Mutations in a nanobody against ribosomal protein bS6

The surface covered by this nanobody ran across the β-strands of the small ribosomal subunit protein bS6 from an Omnitrophica bacterium, taking in the side of a helix and a neighbouring loop. All structures and outcomes here are model-based predictions, untested by experiment.

Target sequence: MKKYEAMFIVKPDMGKDELKKTEDSIGETITKNKGKVEKCEQWGRRRLAYPIKRYMDGEYYLYEFEIEPGSISSITSSYKLNENILRVLVIAREG

Starting nanobody: QVQLVESGGGSVQPGGSLRLSCVVSGYTFSLVYIGWFRQVPGKGLEWVSGIDVGVGLTYYADSVKGRFTISQDNAKNTVYLQMNSLKPEDTAMYYCAATENQIVVVDLLDYWGKGTQVTVSS

This is the structural model for those sequences.
Amino acid sequence: MKKYEAMFIVKPDMGKDELKKTEDSIGETITKNKGKVEKCEQWGRRRLAYPIKRYMDGEYYLYEFEIEPGSISSITSSYKLNENILRVLVIAREG
Amino acid sequence: QVQLVESGGGSVQPGGSLRLSCVVSGYTFSLVYIGWFRQVPGKGLEWVSGIDVGVGLTYYADSVKGRFTISQDNAKNTVYLQMNSLKPEDTAMYYCAATENQIVVVDLLDYWGKGTQVTVSS
Repeated sequence: MKKYEAMFIVKPDMGKDELKKTEDSIGETITKNKGKVEKCEQWGRRRLAYPIKRYMDGEYYLYEFEIEPGSISSITSSYKLNENILRVLVIAREG
Repeated sequence: QVQLVESGGGSVQPGGSLRLSCVVSGYTFSLVYIGWFRQVPGKGLEWVSGIDVGVGLTYYADSVKGRFTISQDNAKNTVYLQMNSLKPEDTAMYYCAATENQIVVVDLLDYWGKGTQVTVSS
């Protein structure tokens, strides 16, 4: 188990139900791969320095979690397939 | 094809400062993340700092927080690493690296520079 943080940028135009499904999917992908979510923090809507998939804004979520390092490729492959996730940046934490 | 060229390395005394540059050329409007790494001969590669180009967020390893500052100048296609309060432990070959993937794992970057040597000694 190793500690990670990841910044997710999701589409800003989703209705409440679609947004909740996206948030749930982010966390469920981690737990499905035997990880543990330590923290989820909404950073709100922010303007992007350049468009991502034609969106000029994104909704920002910071996740802190623990997972086996070998599972990182599995979760990132899953996030790549989610059309509502514009970007993910995963960083290993020291510790 | 993206190319990265580091510069700004050199020798300084402990407590000194250096600014590294990473100049990006080629097809670059799609870069997502640029990071700095360092390596001491015979040791593994250590992540130092990075910048999320699209959103401007900066990240630092605990060993360099408060001493190093990463920044970008998009007009010059350059990312800088300002290194202050340098210690002998900061002696290493410093590399910049980057990726175009929107799903970024900092340990798995696609493009790498050749490196610039930083030496901190009396």

Residues were numbered sequentially along each chain, not by an antibody scheme. Mutations were always in the binder, and each round was compared with the parent sequence, the best design up to that point.

Round 1. Given Asn101Asp in CDR3, the variant was expected to surpass the starting sequence in binding. The starting nanobody could not be placed reliably on the target, whereas this one could. Asp101 had no lasting contact with the target, so no direct interaction explained the gain. The mutation was kept.

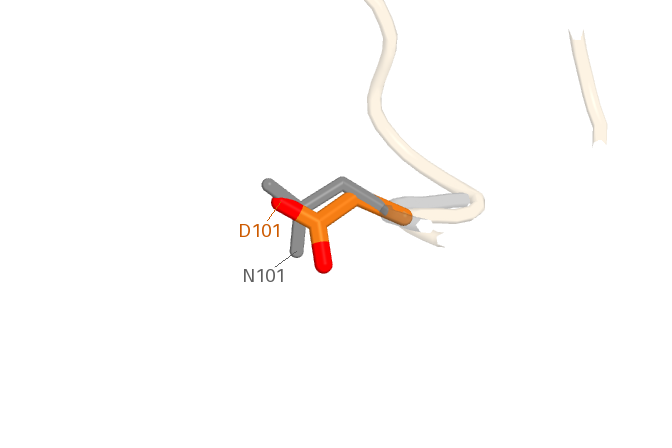
Asn101Asp, with no target residue near enough to draw; in close-ups the old side chain is gray, the new one orange and target residues blue. Dashes in these pictures mark polar contacts in a single prediction; the description keeps to bonds found in a majority of the models.

Round 2. With Val106Ile in CDR3, the binder was predicted to grip more loosely than the parent sequence. Val106 had made a backbone hydrogen bond with target Val90 and rested against target Ile91. The variant had no dependable placement, perhaps because even one extra carbon fitted poorly beside the paired backbones. Valine stayed.

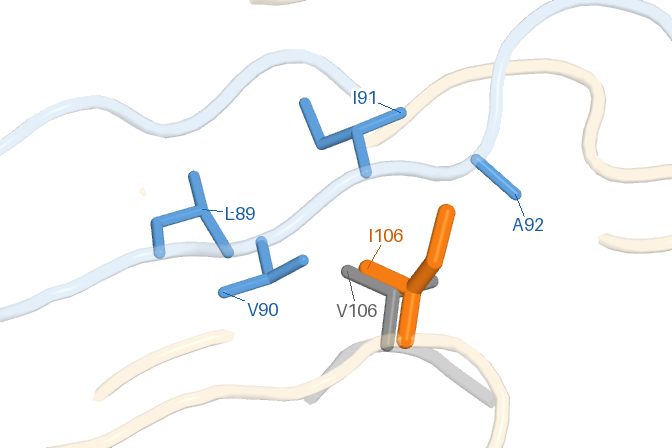
Val106Ile with target Leu89, Val90, Ile91 and Ala92.

Round 3. The computed outcome of Gln102Tyr in CDR3 was a large loss of binding. Gln102 had hydrogen-bonded to target Arg87 and paired its backbone with target Val88. With tyrosine, the model found no convincing complex. A rigid ring probably could not stand in for the slender, flexible amide, and the mutation was dropped.

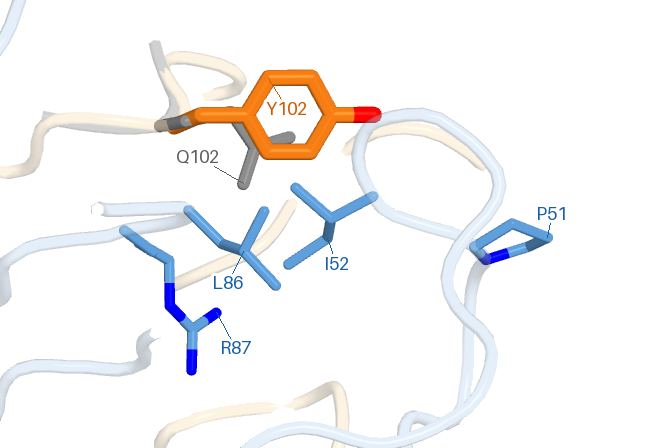
Gln102Tyr with target Pro51, Ile52, Leu86 and Arg87.

Round 4. With Val55Thr in CDR2, binding was predicted to be much better. Both side chains lay against target Tyr60, and binder Val53 gained a contact with target Tyr50. Threonine keeps valine's branched shape but swaps a methyl for a hydroxyl, which may have suited a partly exposed spot. Thr55 joined the parent sequence.

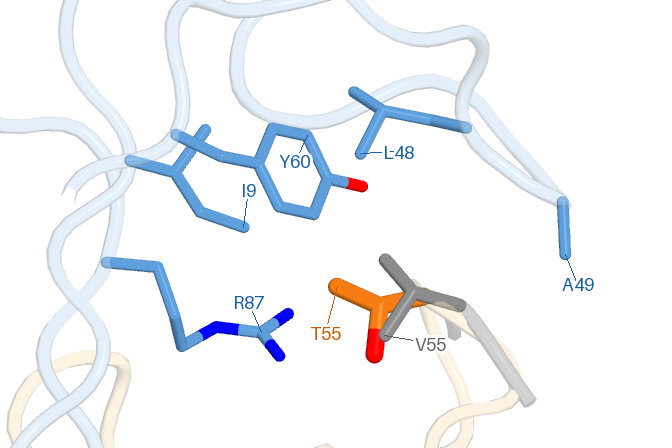
Val55Thr with target Ile9, Leu48, Ala49, Tyr60 and Arg87.

Round 5. Given Asp52Tyr in CDR2, the variant was expected to fall far short of the parent sequence. Asp52 had formed a salt bridge with target Arg87 and touched target Leu89. Tyrosine removed the charge and added bulk, either of which might explain why the complex could no longer be modelled reliably. Aspartate was retained.

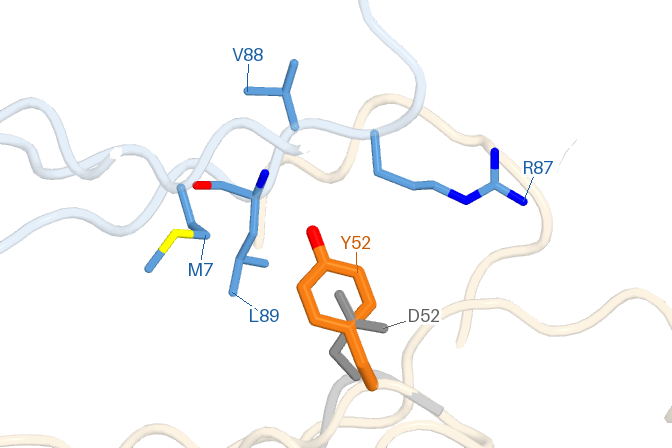
Asp52Tyr with target Met7, Arg87, Val88 and Leu89.

Round 6. Once Gly54Asp was made in CDR2, the predicted grip tightened. Glycine had offered only a backbone hydrogen bond to target Ala49. Aspartate kept it, added another to target Tyr50, touched target Tyr50, Ile52 and Arg87, and formed a second salt bridge to that arginine. These gains apparently outweighed the contacts with Tyr50 lost by binder Leu31 and Val53. Asp54 was carried forward.

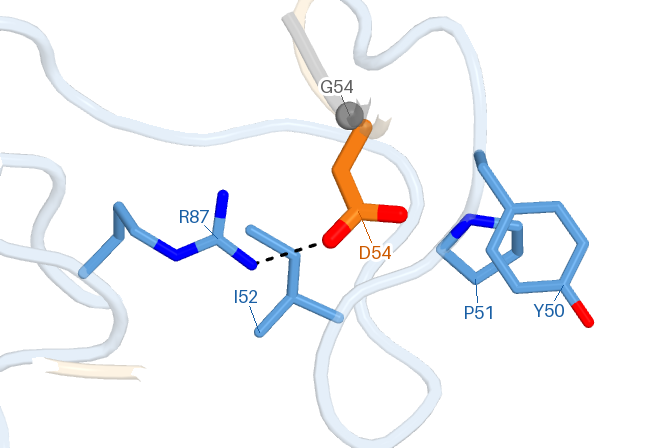
Gly54Asp with target Tyr50, Pro51, Ile52 and Arg87.

Round 7. The outcome of Val32Phe in CDR1 together with Val104Leu in CDR3 was a large predicted loss. Val32 had leaned on target Arg87, while Val104 had touched target Leu89 and made backbone hydrogen bonds with target Val88 and Val90. The variant had no reliable binding position. Both replacements were bigger, suggesting crowding, but neither could be blamed alone. Both were discarded.

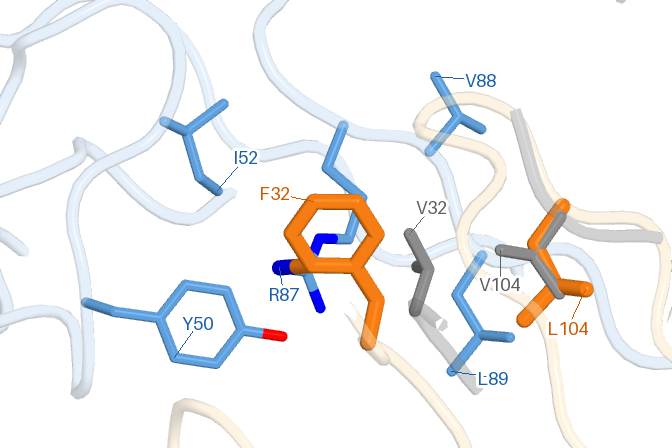
Val32Phe and Val104Leu with target Tyr50, Ile52, Arg87, Val88 and Leu89.

Round 8. With Ile103Asn in CDR3, binding was likely to be far poorer. Ile103 had nestled among target Thr76, Lys80 and Val88, between helix and strand, and without it the model could not settle on a complex. A polar amide was probably a poor cover for this largely nonpolar patch. Isoleucine stayed.

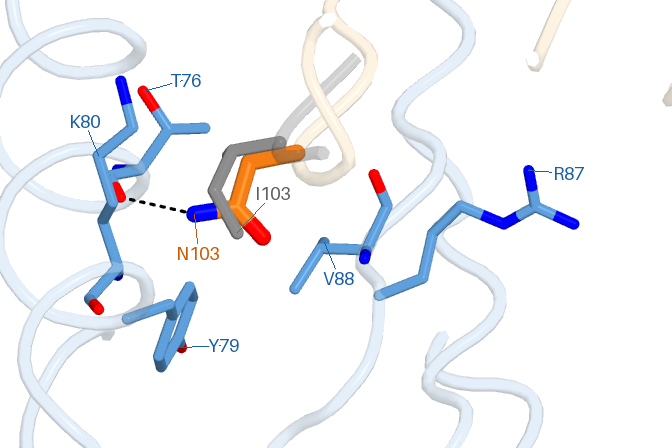
Ile103Asn with target Thr76, Tyr79, Lys80, Arg87 and Val88.

Round 9. Given Val32Asp, the variant was expected to bind far less well than the parent sequence. Aspartate preserved valine's contact with target Arg87 and even added a salt bridge. That arginine already paired with binder Asp52 and Asp54, so a third acid may have cost more in repulsion and lost hydration than it returned. It was rejected.

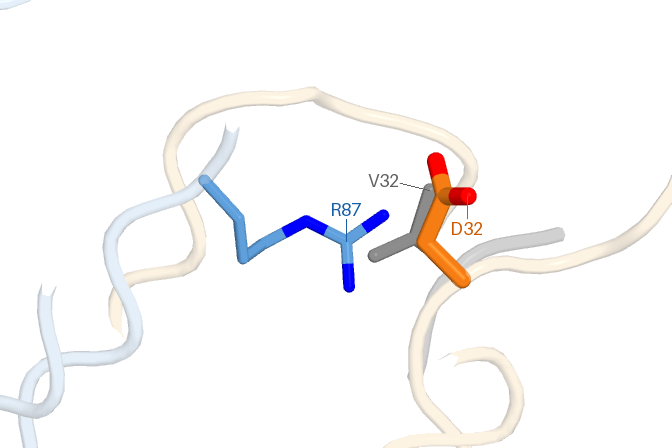
Val32Asp with target Arg87.

Round 10. When Val106Ile was made again, on the newer parent sequence, the modelled grip was much looser. This time isoleucine kept the backbone bond to target Val90 and the contact with target Ile91. Elsewhere, binder Ile103 reached target Tyr79 and binder Asp54 stopped resting against target Tyr50. These small shifts did not clearly explain so large a loss. Val106 remained.

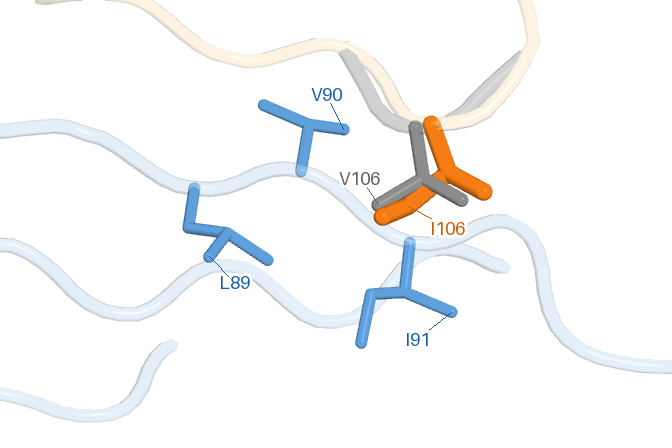
Val106Ile with target Leu89, Val90 and Ile91.

Round 11. The computed outcome of Thr55Val with Gln102Tyr was a large loss of binding. Thr55 had been lying against target Ile9 and Tyr60, and Gln102 hydrogen-bonding to target Arg87 and Val88. No trustworthy complex emerged. The result agreed with rounds 3 and 4, though the two effects could not be separated here. Neither mutation was kept.

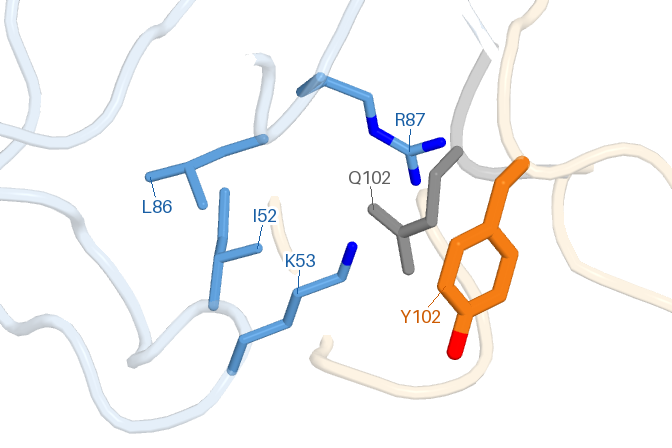
Gln102Tyr with target Ile52, Lys53, Leu86 and Arg87.

Round 12. With Leu57His in CDR2, binding was predicted to be much poorer. Leu57 had sat in a hydrophobic patch formed by target Met7, Trp43 and Tyr60. The histidine variant could not be positioned with confidence, plausibly because a flat, polar ring matched that patch badly. Leucine was retained.

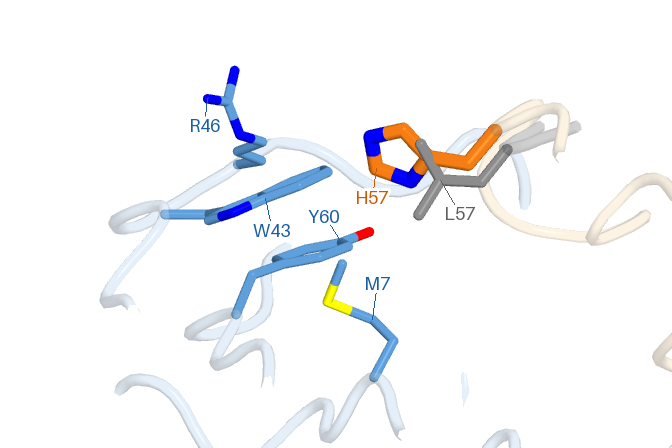
Leu57His with target Met7, Trp43, Arg46 and Tyr60.

Round 13. Given Val104Arg and Val106Phe, the variant was expected to fall well short of the parent sequence. The two valines had paired with the target strand at Val88 and Val90 while covering its Leu89 and Ile91. With both enlarged and one charged, no reliable complex formed in the model. Disrupted strand pairing was a plausible cause, though neither mutation was isolated. Both were dropped.

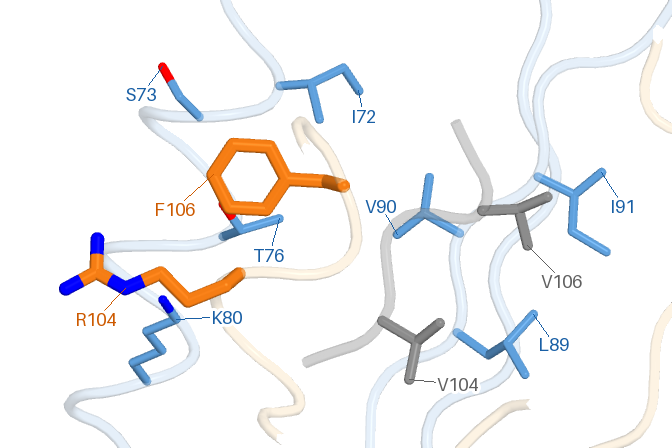
Val104Arg and Val106Phe, laid onto the earlier design's pose, with target Ile72, Ser73, Thr76, Lys80, Leu89, Val90 and Ile91.

Round 14. Once Asp52Glu and Leu57Ile were made, the binder was predicted to hold far more loosely. Glu52 kept the salt bridge to target Arg87 and the contact with target Leu89. Ile57 still touched target Tyr60 but traded Met7 and Trp43 for Arg46. Binder Asp54 lost its backbone bond to target Tyr50 and its packing against Ile52 and Arg87, although a few contacts appeared elsewhere. Preserving charge and hydrophobicity seemed insufficient when shape changed, and the pair was rejected.

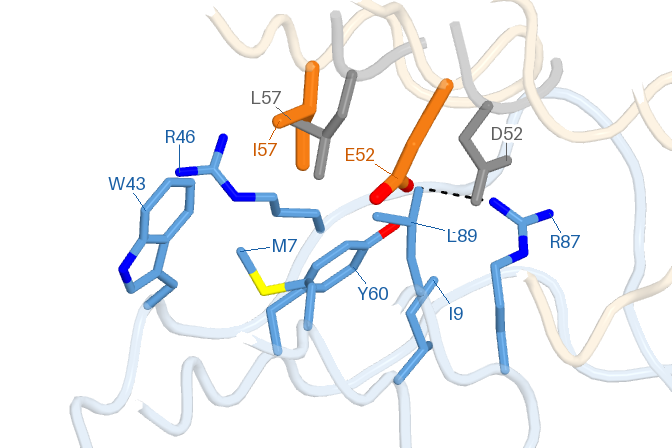
Asp52Glu and Leu57Ile with target Met7, Ile9, Trp43, Arg46, Tyr60, Arg87 and Leu89.

Round 15. The outcome of Val32Glu was a large predicted loss of binding. Like aspartate, glutamate stayed against target Arg87 and added a salt bridge. Binder Gln102 lost a hydrogen bond to that arginine while gaining contact with target Leu86, and binder Asp54 again lost its packing against target Tyr50. An extra acid appeared to unsettle an already well-partnered arginine. Val32 stayed.

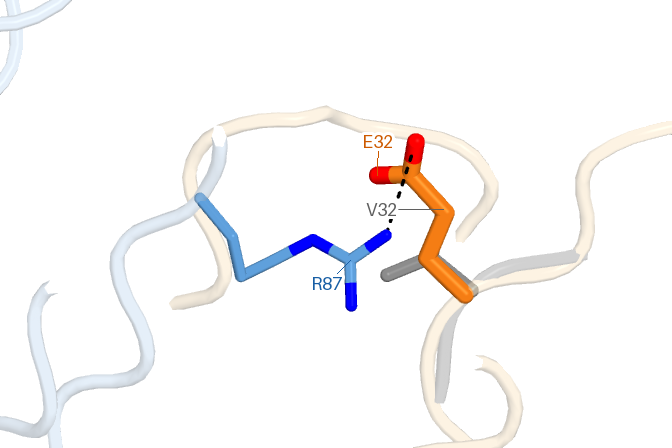
Val32Glu with target Arg87.

Round 16. With Gln102Thr, binding was likely to be poorer. Threonine kept the backbone hydrogen bonds to target Arg87 and Val88 but lost the side-chain bond to Arg87, presumably being too short. New contacts from binder Asn74 and Lys76 to target Tyr50, and from binder Ile103 to target Tyr79, did not compensate. Glutamine was retained.

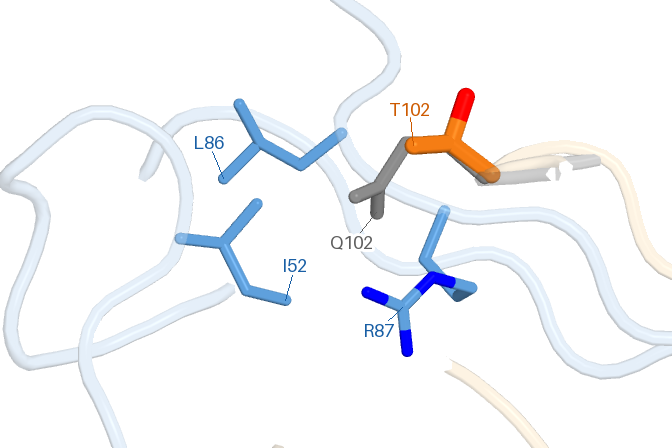
Gln102Thr with target Ile52, Leu86 and Arg87.

Round 17. Given Phe29Ser in CDR1 and Leu108Asp in CDR3, the variant was expected to surpass the parent sequence. Neither position touched the target consistently before or after, and the only new contact was between binder Ile103 and target Tyr79. Replacing hydrophobic side chains with polar ones may have altered how the loops settled, but the contacts did not explain the gain or assign it to either mutation. Both were kept.

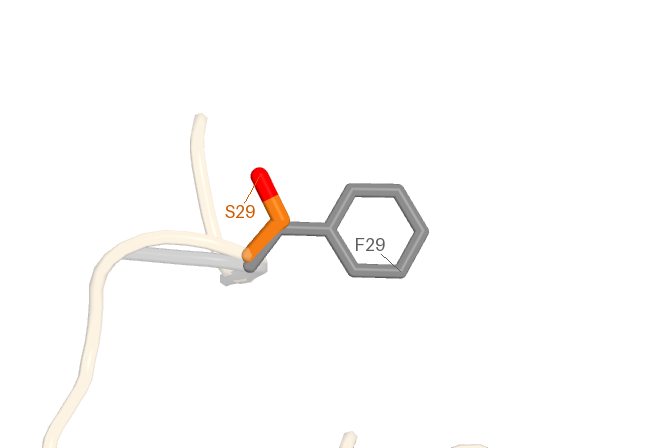
Phe29Ser, with no target residue near enough to draw.

The best design carried Phe29Ser, Gly54Asp, Val55Thr, Asn101Asp and Leu108Asp. Its interface was modelled confidently, and it was predicted to bind far better than the starting nanobody.

Final sequence: QVQLVESGGGSVQPGGSLRLSCVVSGYTSSLVYIGWFRQVPGKGLEWVSGIDVDTGLTYYADSVKGRFTISQDNAKNTVYLQMNSLKPEDTAMYYCAATEDQIVVVDDLDYWGKGTQVTVSS

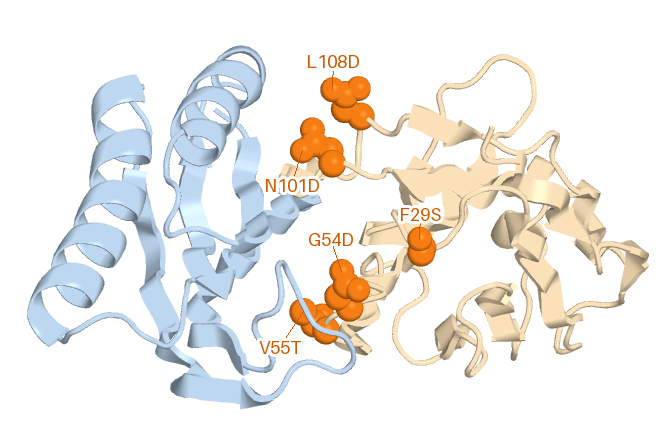
The whole final complex, with the target pale blue, the binder pale orange and side chains that differ from the start as orange spheres.

The predictions favored a CDR3 that paired its backbone with target Val88 and Val90, using compact valines at binder positions 104 and 106 and a hydrophobic Ile103 against the helix. Binder Tyr33, Trp47 and Tyr59 helped cover target Leu89 and Ile91. In the final model, binder Asp101 also formed a salt bridge with target Lys80.

Target Arg87 was best served by binder Asp52 and Asp54, a hydrogen bond from Gln102, and a small, uncharged Val32. Nearby, the predictions favored a small polar threonine at binder position 55 and leucine at 57 against target Met7, Trp43 and Tyr60. They disfavored bulkier side chains along the paired strand, polar replacements at 57 or 103, tyrosine at 52 or 102, and an acid at 32, even one that added a salt bridge.